Side-chain replacements in an antibody Fv modelled against a DUF1330 domain-containing protein

The target is a DUF1330 domain-containing protein, represented by this sequence: MSSILPNDEALRALASNPDESIVVMLNLLKFRGEEGAQAYGRYMKNVSKILEARGARVVYSGKATELLVGDETWDAIILVEYPSRKVFLEMINSPEYQKAHVDREQGLERTVLYAMSSMGEGERFSK

The starting antibody Fv has these heavy (H:) and light (L:) chains: VH: DVQLQESGPSLVKPSQTLSLTCSVTGDSIFFTLWSWIRKFPGNRLEYMGYVAYDGSTEYNPSLKSRISITRDTSKNQYYLDLNSVTTEDTATYYCANYPLRYWGQGTLVTVSA VL: DIVLTQSPATLSVTPGNSVSLSCRASQSIYSKLHWYQQKSHESPRLLIKYASILESGIPSRFSGSGSGTDFTLSINSVETEDFGMYFCQQLGDWPLTFGGGTKLEIK

Predicted complex (target, then binder):
């Protein structure tokens, strides 16, 4: 509920997934006020270098404005594309990421991090 | 929740290698920098260094030629080796996660002839 | 290395009174400072993270303030279980460093 970090079970599930294709990480972000937003900005500045070095990229970022349906408020969303789940796992286990992560922990009141498989043209939600 | 537990000898002779083990339960050593810290008599704390899950390390410059931190991911353990100890290495040794939220209980190591 | 200077070295207080402990950094560390409590024969316990964020499970009588170089840990209405050592720790630069500590003792 208040966890900012993925637990061991979730990380092992990600690691054991045999899908070696591109993965998109959905980040829903709620900042610790303005100071938190600034901390998250420092994190993203440092992490962008780490992402580039590993072939990953931010494919979308946006500020939340009007909540049209639902009860949960968020401040922002970021979608980050990784070449594979393995690349993501190697990144989060690296010292450079772990040092940058201090600013992420300071910045976020709460978050959702979800691994997503991109749908191809014509692919359906139902099977 | 994470629990960390130090183990190893409580007495080491000068010039020998101090070797300690940290056993981690609750979470794996995956997704953090697994750290060693020591507290000298007189309450001075020193961050010694870490090992990451990928095996990479970084050591306090004050110790870099004498220190080795390694890990065994299959046992969920990581290790401290401090070479060529002197009585000045007498301290309570702690293992902890980065950036030092969870600490082991600590183990006193005395370096004495 | 970033040097953290804690003051006072010892602080004597009667339970029920409030105290403030100081930590000063040798250079700006923004808000990258943690506060720990350590009682005799125990490991350090994280109280305040990032200068002002109360750690889960820590009583609300503890609070932190400051940024840059000057930081304060405040304990409102000290209780008997609060006596012990208090350390600040910085995350602004490698290696991580600690202050020399403040001993909080019963008057």
């Amino acid at each position: 509920m208040s966890s900012i970090l993925p637990n061991d079970e979730a990380l092992r599930a990600l690691a054991s997934n045999p899908d070696e294709s591109i993965v998109v990480m959905l980040n829903l972000l709620k900042f610790r006020g303005e100071e938190g937003a600034q901390a998250y900005g420092r994190y993203m500045k440092n992490v962008s270098k780490i992402l580039e070095a590993r072939g990953a990229r931010v494919v979308y970022s946006g500020k939340a404005t009007e909540l049209l349906v639902g009860d949960e408020t968020w401040d922002a969303i970021i979608l980050v594309e990784y070449p594979s789940r393995k690349v993501f796992l190697e990144m989060i286990n690296s010292p450079e990421y772990q040092k940058a992560h201090v600013d992420r922990e300071q910045g976020l009141e709460r978050t959702v991090l979800y691994a997503m498989s991109s749908m191809g043209e014509g692919e359906r939600f139902s099977k | 929740d994470v629990q960390l537990q130090e183990s190893g000898p409580s007495l080491v002779k000068p010039s020998q290698t101090l070797s300690l083990t940290c056993s981690v339960t609750g979470d794996s050593i995956f997704f953090t920098l697994w750290s060693w810290i020591r507290k000298f008599p007189g309450n001075r704390l020193e961050y010694m260094g870490y090992v990451a899950y990928d095996g990479s390390t970084e050591y306090n410059p004050s110790l870099k030629s004498r220190i080795s931190i390694t890990r065994d991911t299959s046992k969920n353990q990581y290790y401290l080796d401090l070479n060529s100890v002197t009585t000045e290495d007498t301290a309570t040794y702690y293992c902890a996660n980065y950036p030092l939220r969870y600490w082991g209980q600590g183990t006193l190591v005395t370096v004495s002839a | 290395d970033i040097v953290l200077t804690q003051s006072p070295a010892t602080l004597s207080v009667t339970p029920g009174n409030s105290v403030s402990l100081s930590c000063r950094a040798s250079q700006s560390i923004y808000s990258k400072l943690h506060w720990y409590q350590q009682k005799s024969h125990e490991s350090p316990r994280l109280l305040i993270k990032y200068a002002s964020i109360l750690e889960s499970g820590i009583p609300s009588r503890f609070s932190g303030s400051g940024s840059g170089t000057d930081f304060t840990l405040s304990i409102n209405s000290v209780e008997t279980e609060d006596f012990g050592m208090y350390f600040c720790q910085q995350l602004g630069d490698w290696p991580l460093t600690f202050g020399g500590g403040t001993k909080l003792e019963i008057k």

Numbering is sequential along each chain, and target residues carry no prefix. All structures and effects described here are computed predictions, and none has been checked by experiment.

The first mutant, H:p.Leu33Ile, scores far below the starting design. H:Leu33, in CDR-H1, rests against Pro95 and Gln98, whereas the isoleucine mutant cannot be placed reliably on the target. Both side chains are hydrophobic and equal in size, which suggests that branching next to the backbone fits this site poorly.

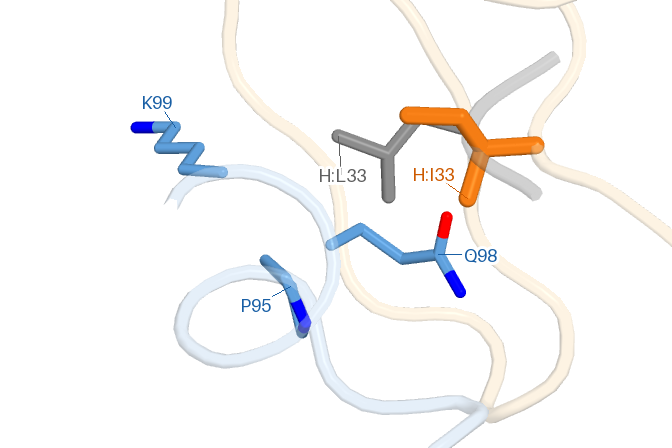
H:p.Leu33Ile is overlaid on the earlier pose beside Pro95, Gln98 and Lys99, with the old side chain gray, the new one orange and target residues blue. Each close-up shows one of several predicted models, with close polar atoms joined by dashes; a bond that most other predictions lack is treated as absent in the text.

With L:p.Tyr30Asn, predicted binding is essentially unchanged. Neither residue makes a lasting target contact from this CDR-L1 position. Elsewhere, H:Phe30 loses its packing against Leu89 and Asn93 at no evident cost. The replacement is not kept.

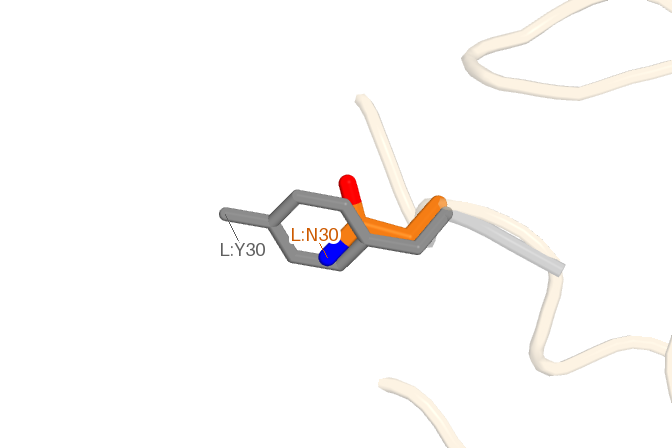
L:p.Tyr30Asn is shown with no target residue near enough to draw.

H:p.Glu58Asp scores about level with the starting design. The shorter acid in CDR-H2 preserves the salt bridge to Lys99, and H:Tyr50 gains a hydrogen bond to the same lysine. Either carboxylate appears able to serve here, and the starting design remains the running best.

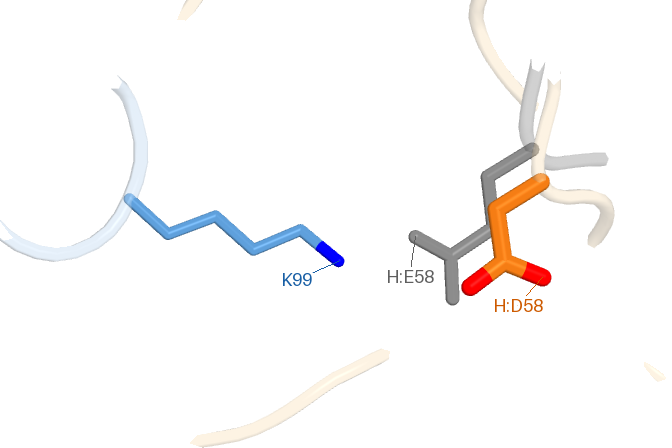
H:p.Glu58Asp is shown beside Lys99.

The pair H:p.Pro99Ser + L:p.Tyr50Asn is expected to reduce affinity greatly. Beforehand, H:Pro99 in CDR-H3 touches Val102, while L:Tyr50 in CDR-L2 lies across Val102, Glu105 and Gln106 and hydrogen-bonds to Glu105. The mutant has no dependable bound arrangement. Small polar residues may cover this helical surface poorly, although the two effects cannot be separated.

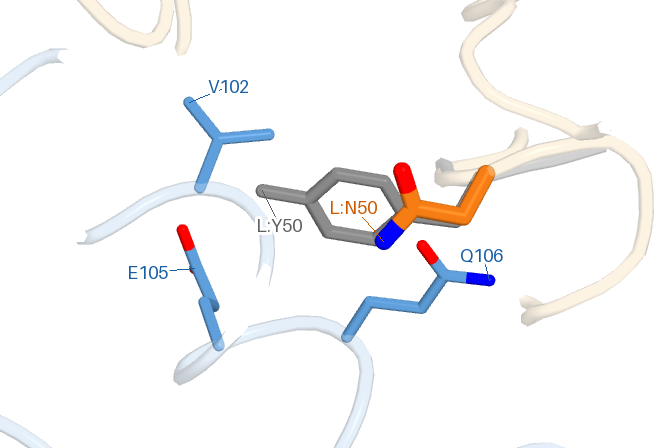
L:p.Tyr50Asn is overlaid on the earlier pose with Val102, Glu105 and Gln106.

Under H:p.Ser28Phe + H:p.Asp54Tyr + H:p.Tyr98Arg, the modelled interaction gets much weaker. In the running best, the H:Ser28 backbone hydrogen-bonds to Asp8, H:Asp54 grazes Asn93, Ser94 and Pro95, and H:Tyr98 packs against Lys99 and Val102. The mutant's contacts are uncertain. Arginine near Lys99 could be repelled, but either new aromatic ring might also interfere.

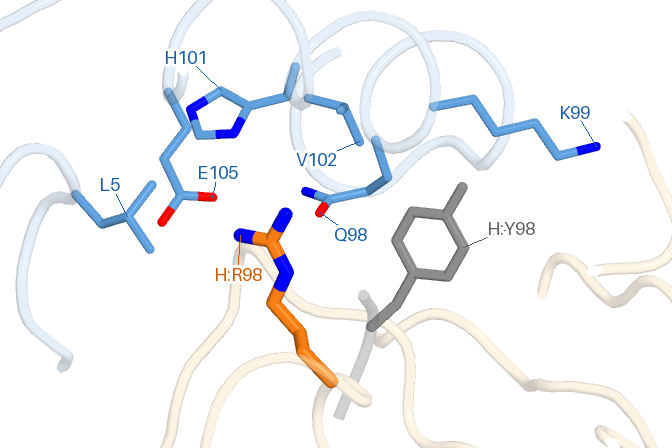
H:p.Tyr98Arg is overlaid on the earlier pose among residues including Gln98, Lys99 and Val102.

The mutant H:p.Tyr50Gln + H:p.Glu58Thr + L:p.Ser31Tyr is expected to be a much weaker binder. It removes the H:Tyr50 ring that meets Pro95 and Lys99, the acid that pairs with Lys99, and the serine that hydrogen-bonds to Glu35. No convincing complex emerges. Depriving Lys99 of both aromatic and charged partners is a plausible cause.

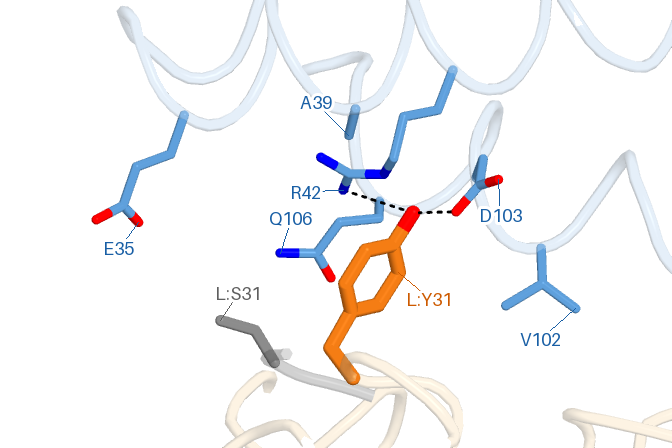
L:p.Ser31Tyr is shown with nearby residues including Glu35, Arg42 and Gln106.

For H:p.Asp27Arg + L:p.Ile53Asp, predicted binding is reduced. H:Arg27 turns a like-charge approach to Asp8 into a salt bridge, and L:Asp53 forms another with Arg32, where isoleucine only packed. H:Thr32 and H:Tyr53 also gain contacts, but H:Phe30 loses Leu11, Leu89 and Asn93. Pairing charges carries a cost in displaced water, so the new bridges may not repay the lost packing.

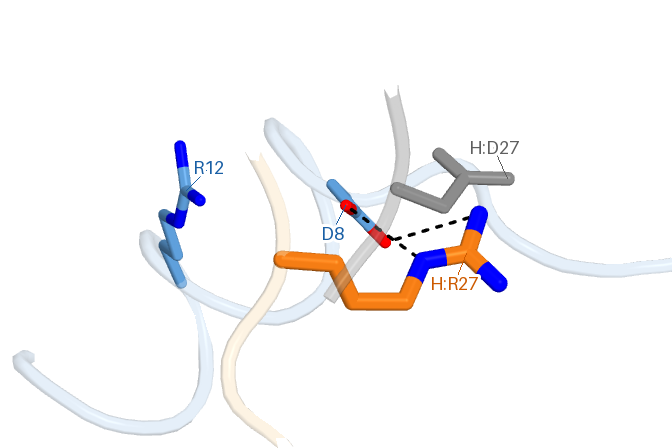
H:p.Asp27Arg is shown with Asp8 and Arg12.

The combination H:p.Ser28Val + H:p.Ser56Asp + H:p.Tyr98Trp scores far below the running best, still the starting design. The original residues provide a backbone hydrogen bond to Asp8, a faint contact with Pro95, and packing against Lys99 and Val102, respectively. The mutant finds no trustworthy position. Tryptophan may be too bulky for this part of CDR-H3, though it is not tested alone.

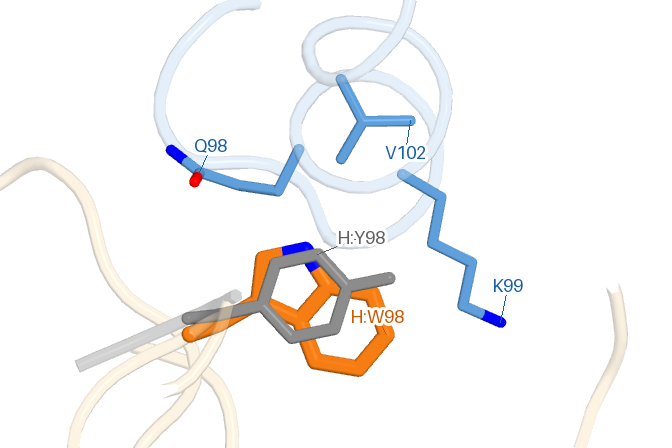
H:p.Tyr98Trp is shown with Gln98, Lys99 and Val102.

H:p.Ile29Leu is expected to enhance affinity, and this mutant becomes the running best. Neither side chain holds a steady target contact, and neighbouring H:Phe30 loses its packing against Leu89. The contacts do not explain the gain, which might arise from how CDR-H1 settles.

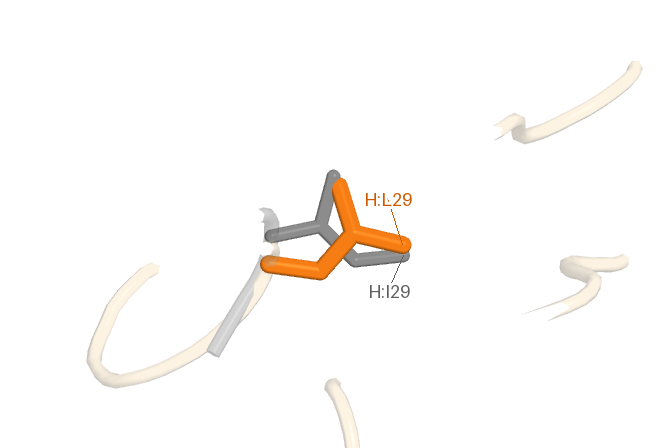
H:p.Ile29Leu is shown without target residues, none being close enough to draw.

On this background, H:p.Pro99Met makes the modelled interaction much weaker. Proline sits against Val102, while the methionine mutant cannot be positioned with confidence. A longer, flexible hydrophobic side chain seems a poor substitute for the compact ring.

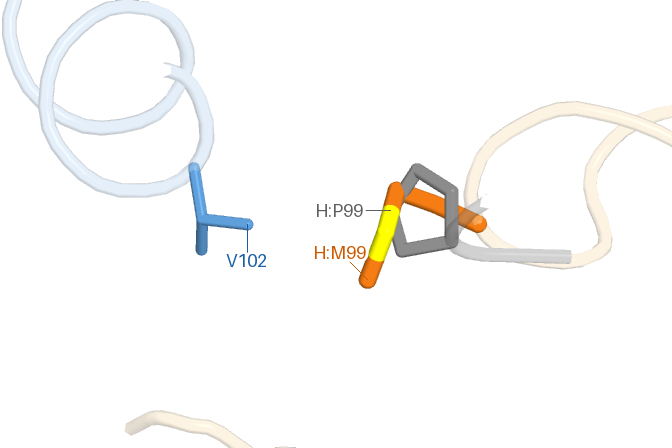
H:p.Pro99Met is shown beside Val102.

With H:p.Pro99Val, predicted binding is sharply reduced. Valine is close to proline in size, yet the complex with its Val102 contact is no longer reliably recovered. Together with the methionine result, this suggests that proline matters by restraining the CDR-H3 backbone.

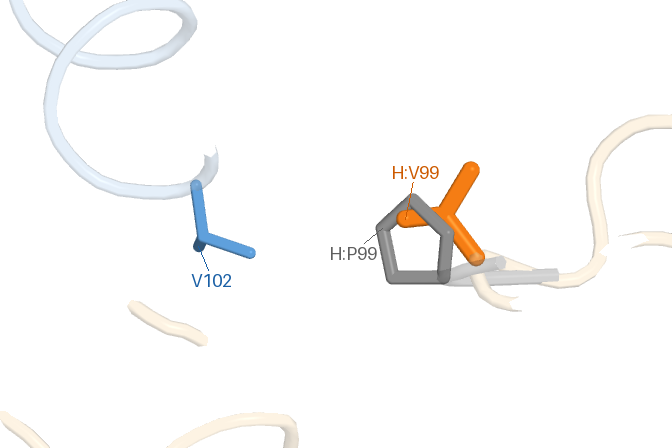
H:p.Pro99Val is shown beside Val102.

H:p.Ser28Leu + H:p.Phe31Gly + L:p.Tyr30Asn scores below the running best. H:Leu28 only brushes Asp8, to which serine hydrogen-bonded. Glycine gives up the packing of H:Phe31 against Leu11 and Ile92, along with its backbone hydrogen bonds to Asn93 and Gln98. L:Asn30, like the tyrosine, stays at the margin near Arg42. The antibody shifts, bringing H:Leu29 to Leu11, Arg12 and Asn93 but separating H:Tyr53 from Asn93 and H:Pro99 from Val102. The new contacts apparently compensate only in part.

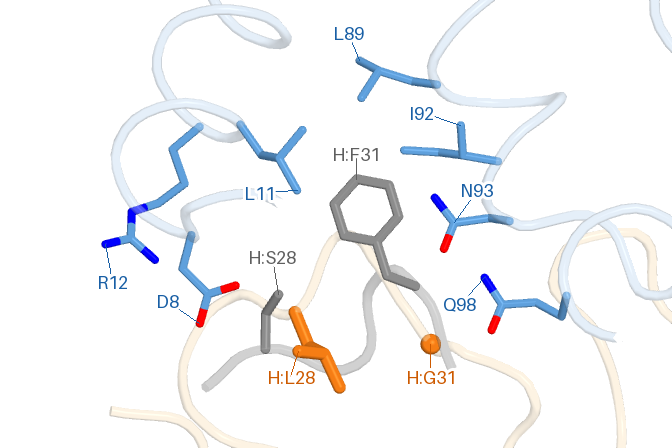
H:p.Phe31Gly and H:p.Ser28Leu are shown with residues including Asp8, Leu11, Ile92 and Asn93.

H:p.Tyr50Phe + L:p.Lys32Asn + L:p.Tyr50Leu is expected to reduce affinity greatly. H:Phe50 still meets Pro95 and Lys99, but L:Asn32 loses the salt bridge to Asp103. L:Leu50 retains packing against Glu105 and Gln106 without the Val102 contact or the Glu105 hydrogen bond. H:Pro99 also parts from Val102 and L:Ser31 from Glu35, while H:Phe31 gains some packing. The losses point toward the light-chain replacements, although neither is isolated.

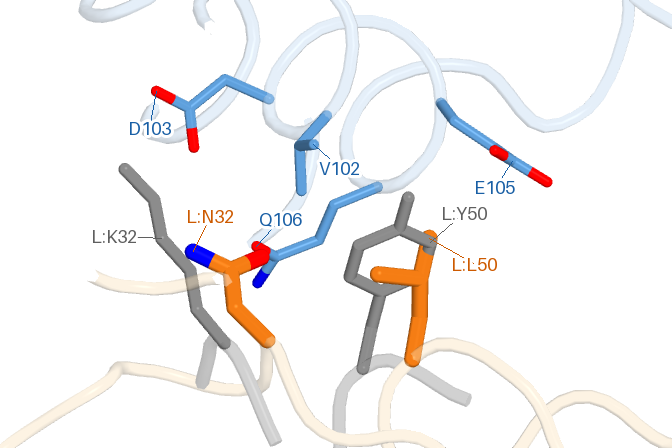
L:p.Tyr50Leu and L:p.Lys32Asn are shown with Val102, Asp103, Glu105 and Gln106.

The mutant H:p.Leu33Phe + L:p.Tyr30His + L:p.Tyr50Met is expected to be a far weaker binder. L:Tyr30 only skims Arg42 beforehand, but H:Leu33 fits against Pro95 and Gln98, and L:Tyr50 covers Val102, Glu105 and Gln106. The new contacts cannot be assigned reliably. Phenylalanine may crowd the leucine site, and methionine offers neither the ring nor the hydroxyl of tyrosine.

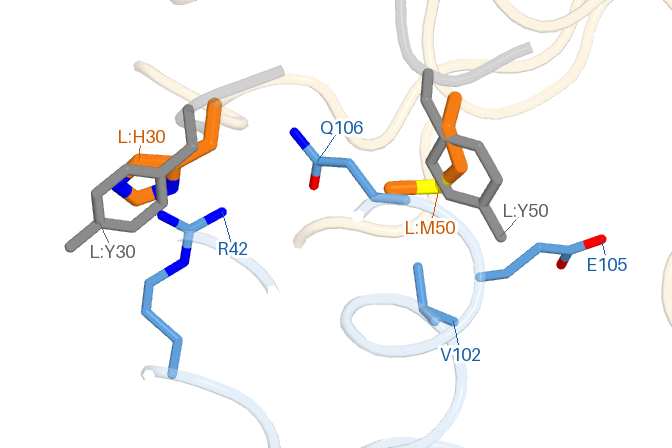
L:p.Tyr50Met and L:p.Tyr30His are shown with Arg42, Val102, Glu105 and Gln106.

With H:p.Glu58Asp + H:p.Tyr98Phe, predicted binding is improved, and both replacements are carried forward. H:Asp58 keeps the Lys99 salt bridge, and H:Phe98 reaches Lys99 and Val102, where tyrosine in the preceding best meets only Lys99. Lys99 also gains a hydrogen bond from H:Tyr50 and packing from L:Trp94, while Val102 exchanges H:Pro99 for L:Leu91. A less polar ring may suit Val102. The aspartate alone made little difference in the starting design, but the phenylalanine is never tested alone, so the gain belongs to the pair.

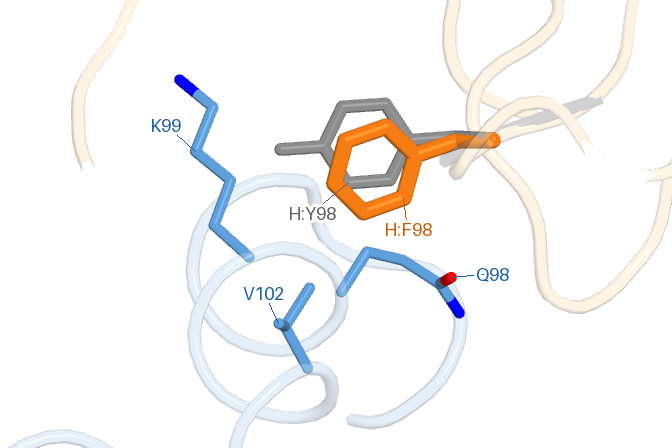
H:p.Tyr98Phe is shown with Gln98, Lys99 and Val102.

H:p.Phe31Met + H:p.Tyr50His scores far below this running best. Before the change, H:Phe31 lies among Leu5, Ile92, Tyr97 and His101, with a backbone hydrogen bond to Gln98. H:Tyr50 packs against Pro95 and Lys99 and hydrogen-bonds to the lysine. The mutant yields no well-defined complex, perhaps because methionine fills the ring's site poorly or because histidine lacks the reach of tyrosine.

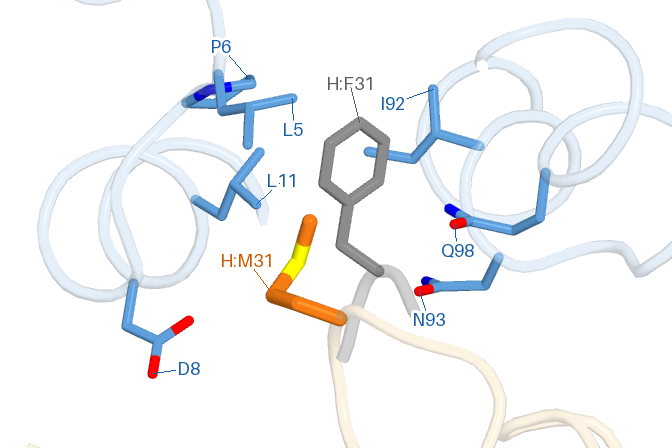
H:p.Phe31Met is shown among residues including Leu5, Leu11, Ile92 and Gln98.

Under L:p.Tyr30Asn + L:p.Ser31Gly + L:p.Trp94Phe, the modelled interaction gets stronger, and all three replacements are kept. L:Asn30 maintains packing against Arg42 and adds a backbone hydrogen bond to Gln106. L:Gly31 gives up the Glu35 hydrogen bond and just grazes Gln106, while L:Phe94 in CDR-L3 preserves the Lys99 contact. Glycine may let CDR-L1 bend toward Gln106, which would fit the lack of effect of the asparagine alone earlier, but the individual contributions are unresolved.

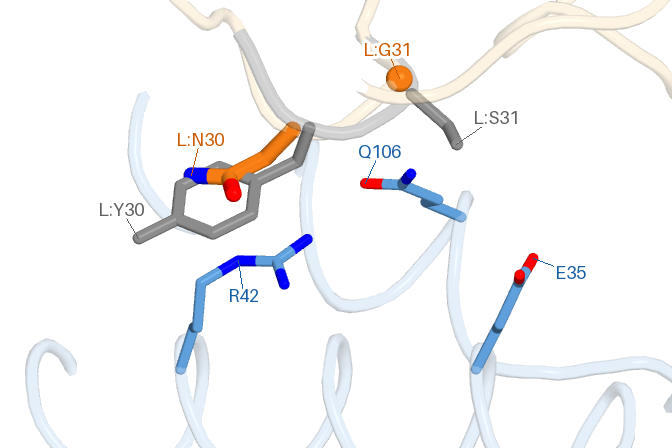
L:p.Tyr30Asn and L:p.Ser31Gly are shown with Glu35, Arg42 and Gln106.

The best design overall carries H:p.Ile29Leu + H:p.Glu58Asp + H:p.Tyr98Phe + L:p.Tyr30Asn + L:p.Ser31Gly + L:p.Trp94Phe. It scores far above the starting design, and its interface is predicted with confidence.

Its sequences are: VH: DVQLQESGPSLVKPSQTLSLTCSVTGDSLFFTLWSWIRKFPGNRLEYMGYVAYDGSTDYNPSLKSRISITRDTSKNQYYLDLNSVTTEDTATYYCANFPLRYWGQGTLVTVSA VL: DIVLTQSPATLSVTPGNSVSLSCRASQSINGKLHWYQQKSHESPRLLIKYASILESGIPSRFSGSGSGTDFTLSINSVETEDFGMYFCQQLGDFPLTFGGGTKLEIK

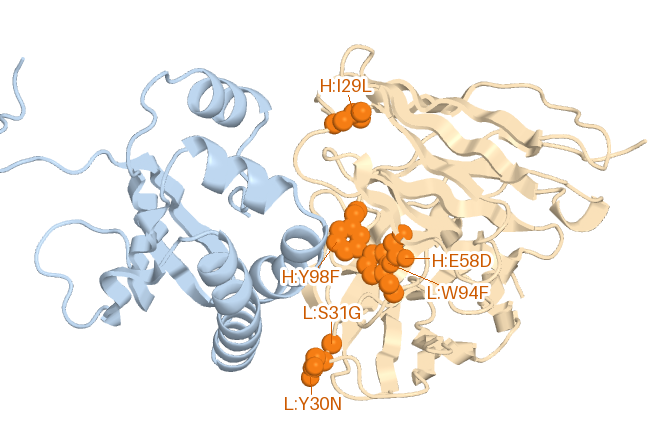
The final complex is shown with the target pale blue, the binder pale orange and side chains that differ from the start as orange spheres.

The predictions favor a binder that covers the largely helical surface from Leu89 to Gln106 with closely fitted hydrophobic and aromatic side chains. These include H:Phe31 against Leu11 and Ile92, H:Leu33 against Pro95 and Gln98, and H:Phe98 against Val102. Tyrosines supply both packing and hydrogen bonds, H:Tyr50 to Lys99 and L:Tyr50 to Glu105. Around them, the favored design pairs an acid, H:Asp58, with Lys99 and a base, L:Lys32, with Asp103. Loop shape also appears to count, with preferences for H:Leu29, H:Pro99, and the combination of L:Asn30, L:Gly31 and L:Phe94.

The clearest changes to avoid, according to the models, are isoleucine in place of H:Leu33 and replacement of H:Pro99. Combined mutants also argue, less directly, against removing H:Phe31, L:Tyr50 or the partners of Lys99, and against putting arginine or tryptophan at the site of H:Phe98. Extra salt bridges to Asp8 and Arg32 are not favored when they come with a loss of hydrophobic packing.